Student: The target is a cyanobacterial HTH LuxR-type domain-containing protein: MQHNNSISLDSDPQVKVPSNVKLSATELKVILLAAKGLSNREIASQLNVSRRTIEVHVSNMLNKTSLHTRTELVRWAIESKLVEA

The starting binder is an antibody Fv, numbered sequentially along each chain: VH: DVQLQESGPSLVKPSQTLSLTCSVTGDSVSLDSWSWIRKFPGNRLEYMGYVTPNGSATYNPSLKSRISITRDTSKNQYYLDLNSVTTEDTATYYCANFGGRYWGQGTLVTVSA VL: DIVLTQSPATLSVTPGNSVSLSCRASQSLLMLLHWYQQKSHESPRLLIKFIDLRNSGIPSRFSGSGSGTDFTLSINSVETEDFGMYFCQQDLKSPFTFGGGTKLEIK

Predicted structure:
């Protein structure tokens, strides 16, 4: 993609996510809650699981999307209309 | 053991600002997301908004020009300010964590001349 | 706004019988539908989150089901402490909204 964001320089690279990425139902719950600004601790409490389980789900989503951070993952989910901010 | 308690005036005059405090014990205000919800006469519940650990708040659009939700992490409290109240703002006000597991007891606020 | 329509408005039941409470959403929800109980002069109590996940400490006689726009709270063998108001709530899309409630009362 050739479009640039005029707000950022080289520190905000375009990340391309494979078009066929599918999130599991649990992964979708995690990203929906993360997009609302909830911490992994809060998400774990909501889903009745450990914080480490949430960390594993985030890691799996990063792996599937080839993204590097939770922030990039949330941005991707919002821009792909998987969630609303 | 997390506990929440609302405090503030029970009577506010029209056009004034309604200000409420939620005091939190057993958890840190800075680590969780915290909500204000109100119940009108007639059992109608309205979600007013919430604040997240990074200090960002999200508001019900019907209230966005009048509402502010803020925190004081040193006092372990968070606050509701609702400007320019009318009699239609008469309700029982609740503080709660975002997930709804913990609620305050509620405080009735009457808006009346 | 996502409108949540609960029916019936009032449900009369003899203790020991089972009931189902309906919540219908004006648009599809992505599992972000929750159920609360509220008794007179008490704060709301979270029963079910994400359609069918019981909150900690909630008796197994409470269960949730549904998908898309149609959701149900089921109470198997109603007990006297279960009478009160029941609300569904969505937090998919701002503004987050509650249903109008169902009053569960003794027959």

Where do they meet?

Tutor: On a mostly helical surface. Target K36 lies between heavy Y50 and F98 and light CDR3. Heavy CDR1 faces target R41 and E42, while light CDR1 and CDR2 cover a hydrophobic patch around target L28, L32, L33 and L47. All structures here, and all verdicts on binding, are computed rather than measured.

Student: Which way does binding move in a trial of heavy Y50F/F98L with light F96G?

Tutor: Downward, by prediction. Without its hydroxyl, heavy 50 in CDR2 loses a hydrogen bond to the target K36 backbone. In the CDR3 loops, heavy L98 keeps target L38 but leaves K36, and light G96 loses K36 too. Stripping that lysine's surroundings probably hurts, so the start remains the running best.

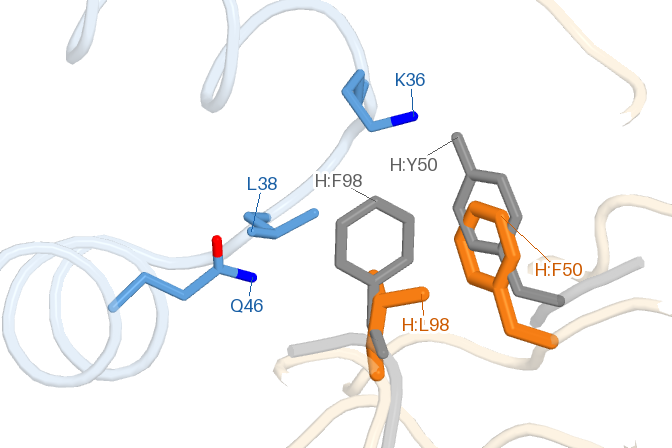
Heavy Y50F/F98L near target K36, L38 and Q46, with old side chains gray, new ones orange and target residues blue. The close-ups each come from a single predicted structure, whose polar contacts are dashed; the discussion ignores those that don't recur across predictions.

Student: Is heavy Y50T/G99L with light D91G worth synthesizing for tighter binding?

Tutor: No, it is predicted to bind far worse, with no reliable placement on the target. Heavy Y50 and light D91 in CDR3 both hydrogen-bond to target K36. Threonine may be too short, glycine may loosen the loop, and leucine in heavy CDR3 may crowd target Q46.

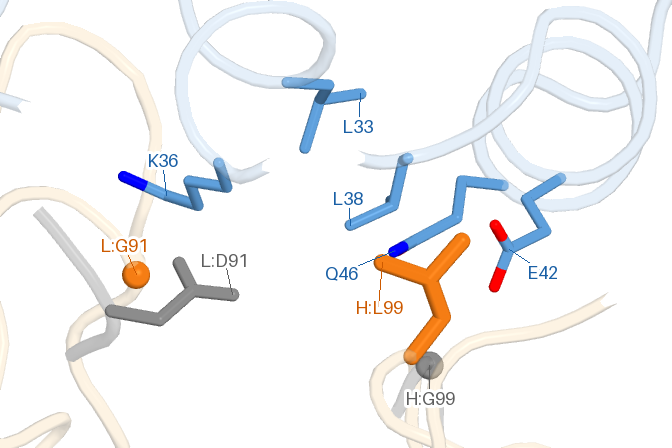
Heavy G99L and light D91G, laid onto the earlier pose, near target K36 and Q46.

Student: Is complex formation favored by light L32F/F50G?

Tutor: It is strongly disfavored in the model, which finds no trustworthy pose. Light F50 in CDR2 covers target K29, L33, Q46 and L47, a surface glycine cannot fill. Phenylalanine in CDR1 may also be too bulky where light L32 meets target L32.

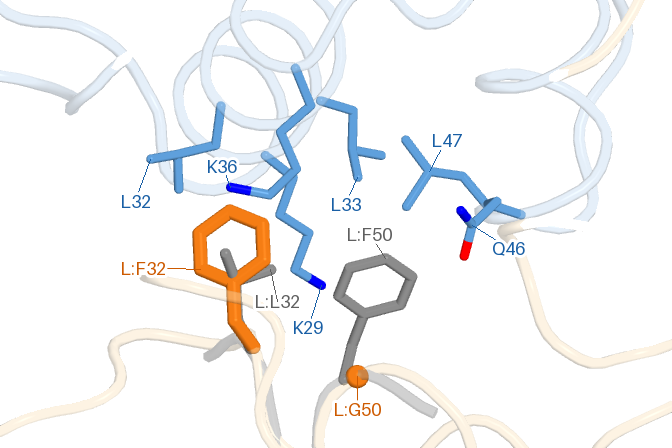
Light L32F/F50G, laid onto the earlier pose, near target K29, L32, L33 and L47.

Student: Does heavy Y50H with light L30A/F96W strengthen binding?

Tutor: No, predicted binding is much weaker and the docking uncertain. Histidine may not reach the target K36 backbone as tyrosine does, and tryptophan may crowd that lysine. Light L30 in CDR1 only grazes target L32 and L82 before the change.

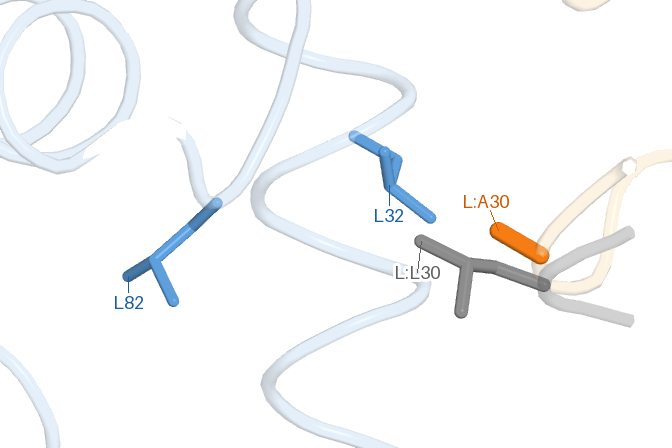
Light L30A near target L32 and L82.

Student: What direction does binding take with heavy F98W and light K49H?

Tutor: Sharply downward in the prediction, with no settled pose. Tryptophan may overfill the space beside target K36 and L38. Light K49, a framework residue, hydrogen-bonds to target N48 and the Q46 backbone, and the shorter histidine may miss both.

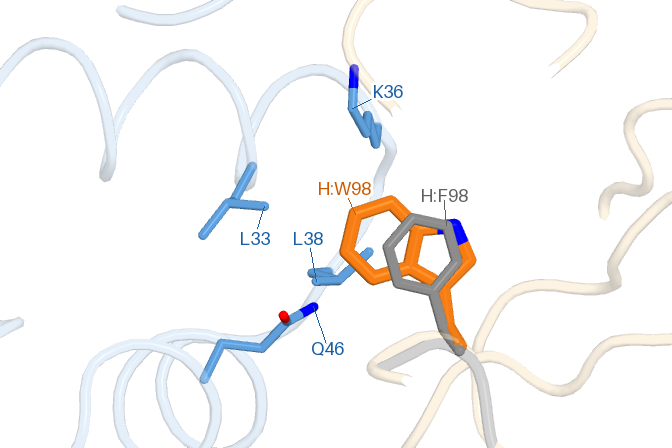
Heavy F98W, laid onto the earlier pose, near target K36 and L38.

Student: Would heavy Y50F/F98I with light L53I be worth making?

Tutor: No, it is expected to bind far worse, and its placement is unreliable. Again the hydroxyl and a ring beside target K36 are removed. Isoleucine's early branch could also disturb the fit of light 53, in CDR2, against target L47.

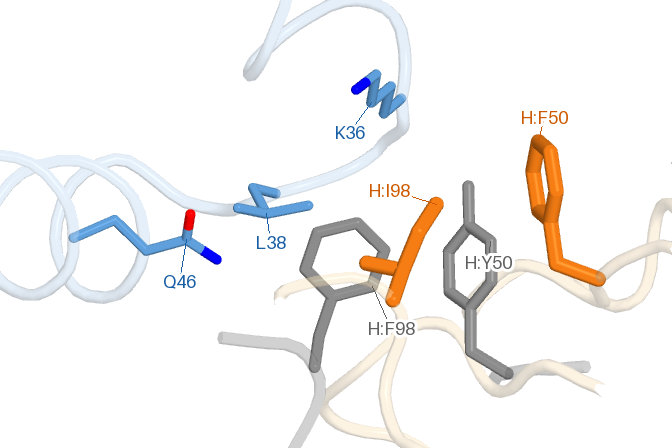
Heavy Y50F/F98I near target K36, L38 and Q46.

Student: How does heavy L31S with light L53M affect complex formation?

Tutor: It looks essentially unaffected in the model. Heavy 31 in CDR1 trades packing against target R41 for a backbone hydrogen bond, while heavy D32 loses its salt bridge to R41. Methionine, hydrophobic like leucine, still rests against target L47. Neither change is kept.

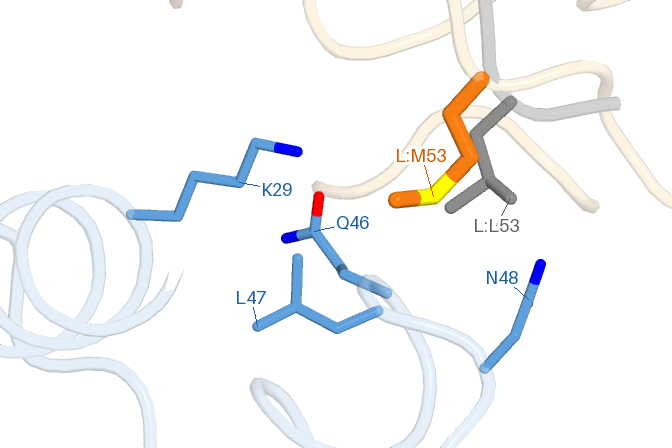
Light L53M near target L47.

Student: Does heavy P53T with light K93R tighten binding?

Tutor: Yes, predicted binding strengthens, and this becomes the running best. The contacts don't explain why. Heavy 53 in CDR2 eases away from target E42, and light 93 in CDR3 gives up its salt bridge to target E84, merely brushing V83. Heavy D32 also loses its R41 salt bridge and E42 packing.

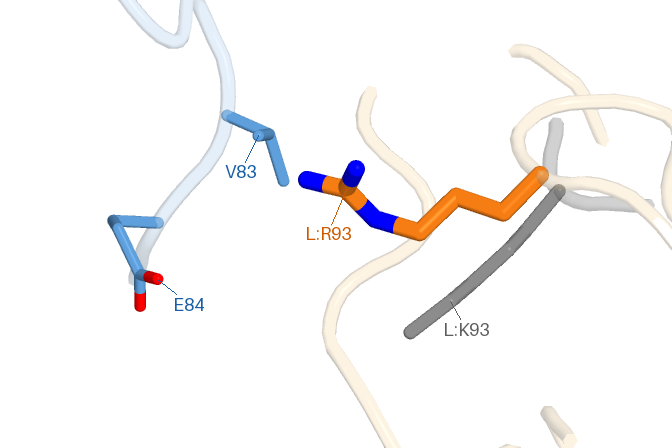
Light K93R near target V83 and E84.

Student: From there, which way does heavy G99S with light M31P move binding?

Tutor: Neither way appreciably, by prediction. Serine makes fuller contact with target Q46 than glycine. Proline in light CDR1 keeps target K29 and trades A25 and L28 for L32, so it still covers nonpolar surface. The running best stands.

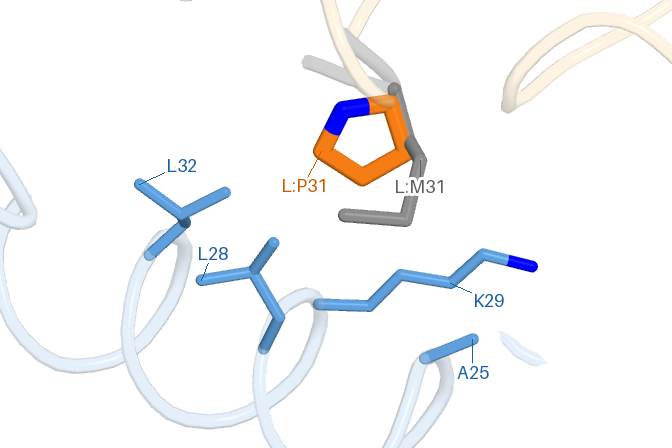
Light M31P near target A25, L28, K29 and L32.

Student: Is heavy Y50K with light L30G/F96M worth synthesizing?

Tutor: No, it is predicted to bind far worse and has no dependable pose. Both aromatic rings lay against target K36, and one now gives way to a positive charge that could repel it. Glycine also removes light L30's faint hydrophobic contacts.

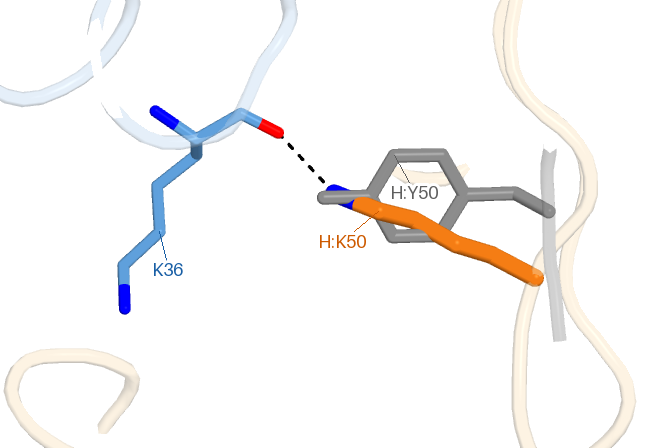
Heavy Y50K near target K36.

Student: Is the complex favored by heavy D27Y with light K49T?

Tutor: It is heavily disfavored computationally, with no convincing pose. Threonine probably cannot reach light K49's partners, target Q46 and N48. Heavy D27 in CDR1 only skims target R41 in the running best, though tyrosine removes a complementary charge.

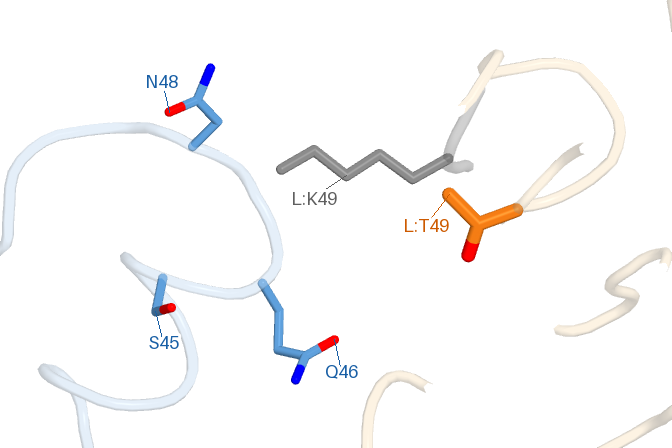
Light K49T near target S45, Q46 and N48.

Student: Does heavy L31E with light M31F strengthen binding?

Tutor: No, modelled binding stays about the same, so neither is kept. Like serine, glutamate bonds to target R41 through a backbone hydrogen bond, with no salt bridge. Phenylalanine covers target L28, K29 and L32, leaving A25, while light F96 loses its packing against K36.

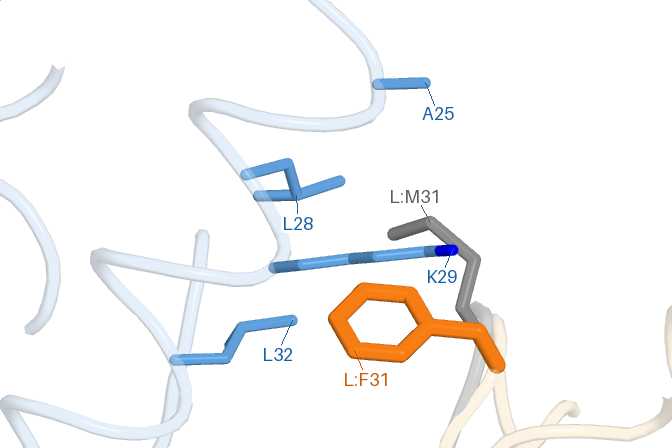
Light M31F near target A25, L28, K29 and L32.

Student: Where does binding go with heavy S33A and light L30F/D91K?

Tutor: Steeply downward in the prediction, and the pose is unresolved. Heavy S33 in CDR1 hydrogen-bonds to target E42 through backbone and side chain, and alanine lacks the hydroxyl. Light K91 puts a like charge by target K36, while F30 adds bulk near target L32.

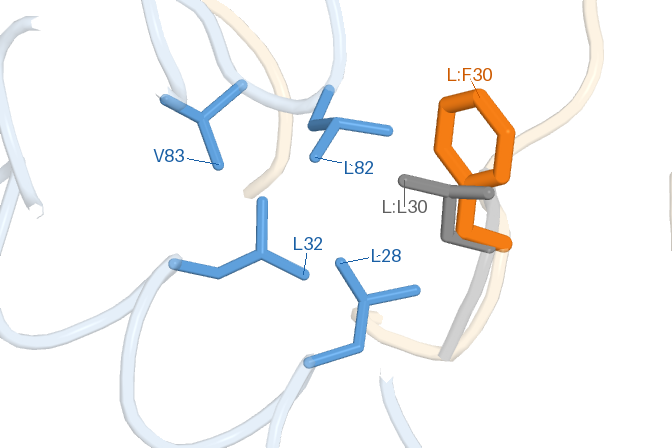
Light L30F near target L28, L32, L82 and V83.

Student: Would light L32R/F50V be worth making?

Tutor: No, expect far worse binding, with no credible docking. Arginine brings charge against hydrophobic target L32, and valine probably covers too little of the surface around target L33 and L47.

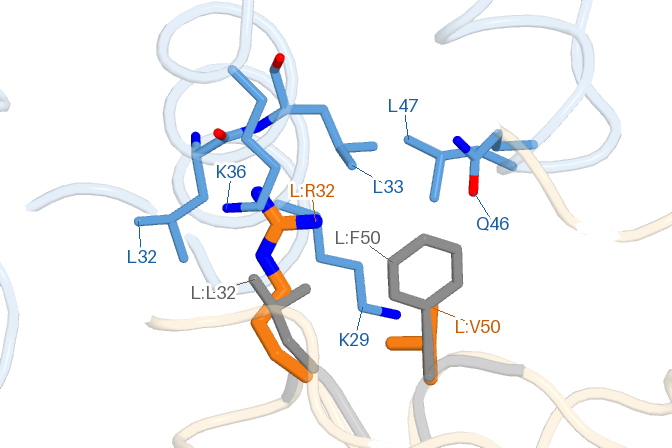
Light L32R/F50V, laid onto the earlier pose, near target K29, L32, L33 and L47.

Student: Does heavy D32L/T53P favor complex formation?

Tutor: It is about neutral in the model. Leucine in CDR1 replaces a negative charge near target E42 with packing, the restored proline just brushes target G37 and E42, and light L92 gains a backbone hydrogen bond to K36. These apparent gains bring no clear benefit, and the running best stays.

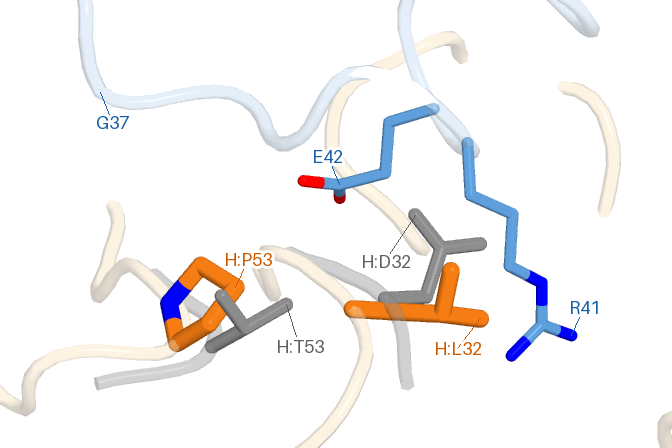
Heavy D32L/T53P near target G37, R41 and E42.

Student: Is binding stronger with light L92Y/R93I?

Tutor: No, it is predicted to be similar. In CDR3, tyrosine turns glancing contacts into packing against target L32 and a backbone hydrogen bond to K36. Isoleucine lies against target E84, suggesting that charge is dispensable here. Neither is carried forward.

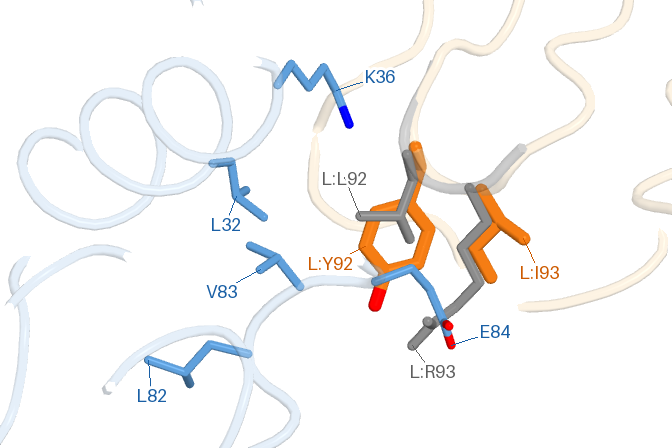
Light L92Y/R93I near target L32, K36 and E84.

Student: Which way does heavy G99S with light L29V/L53M move binding?

Tutor: Upward, by prediction, making it the running best. Serine sits more fully against target Q46, and methionine keeps target L47. Light 29 in CDR1 has no steady target contact before or after. G99S and L53M each appeared in a neutral trial with other partners, so no single change can take the credit.

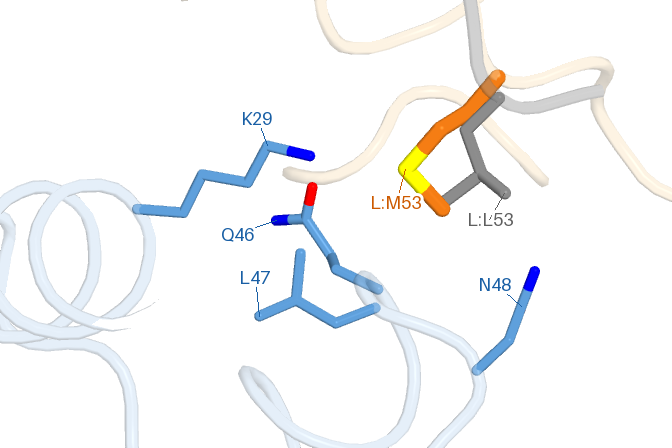
Light L53M near target Q46, L47 and N48.

Student: Which design is best overall?

Tutor: That one, carrying heavy P53T/G99S and light L29V/L53M/K93R: VH: DVQLQESGPSLVKPSQTLSLTCSVTGDSVSLDSWSWIRKFPGNRLEYMGYVTTNGSATYNPSLKSRISITRDTSKNQYYLDLNSVTTEDTATYYCANFSGRYWGQGTLVTVSA VL: DIVLTQSPATLSVTPGNSVSLSCRASQSVLMLLHWYQQKSHESPRLLIKFIDMRNSGIPSRFSGSGSGTDFTLSINSVETEDFGMYFCQQDLRSPFTFGGGTKLEIK

It is predicted to bind far better than the start, with a confidently modelled interface in which light R93 does form a salt bridge with target E84.

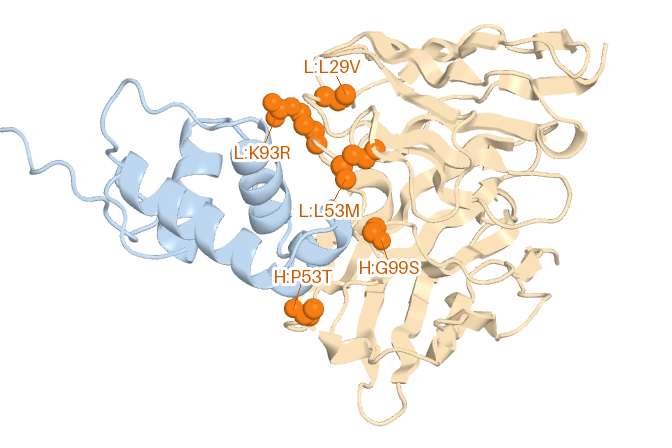
The final complex, target pale blue and binder pale orange, with side chains that differ from the start as orange spheres.

Student: So what does this target want?

Tutor: The predictions favor surrounding target K36 with tyrosine at heavy 50, phenylalanine at heavy 98 and light 96, and aspartate at light 91. They favor leucine at light 32 and phenylalanine at light 50 over the hydrophobic patch, plus hydrogen bonds from heavy S33 to target E42 and light K49 to target Q46. Every trial altering these positions fares worse, though always with several changes, so individual roles are inferred.

The best design adds small, polar heavy S99 by target Q46 and flexible, hydrophobic light M53 by target L47. Position 31 on either chain, heavy 32, and light 92 and 93 look more tolerant. The predictions argue against shrinking or enlarging the central rings, placing positive charge beside target K36, and charging the hydrophobic patch.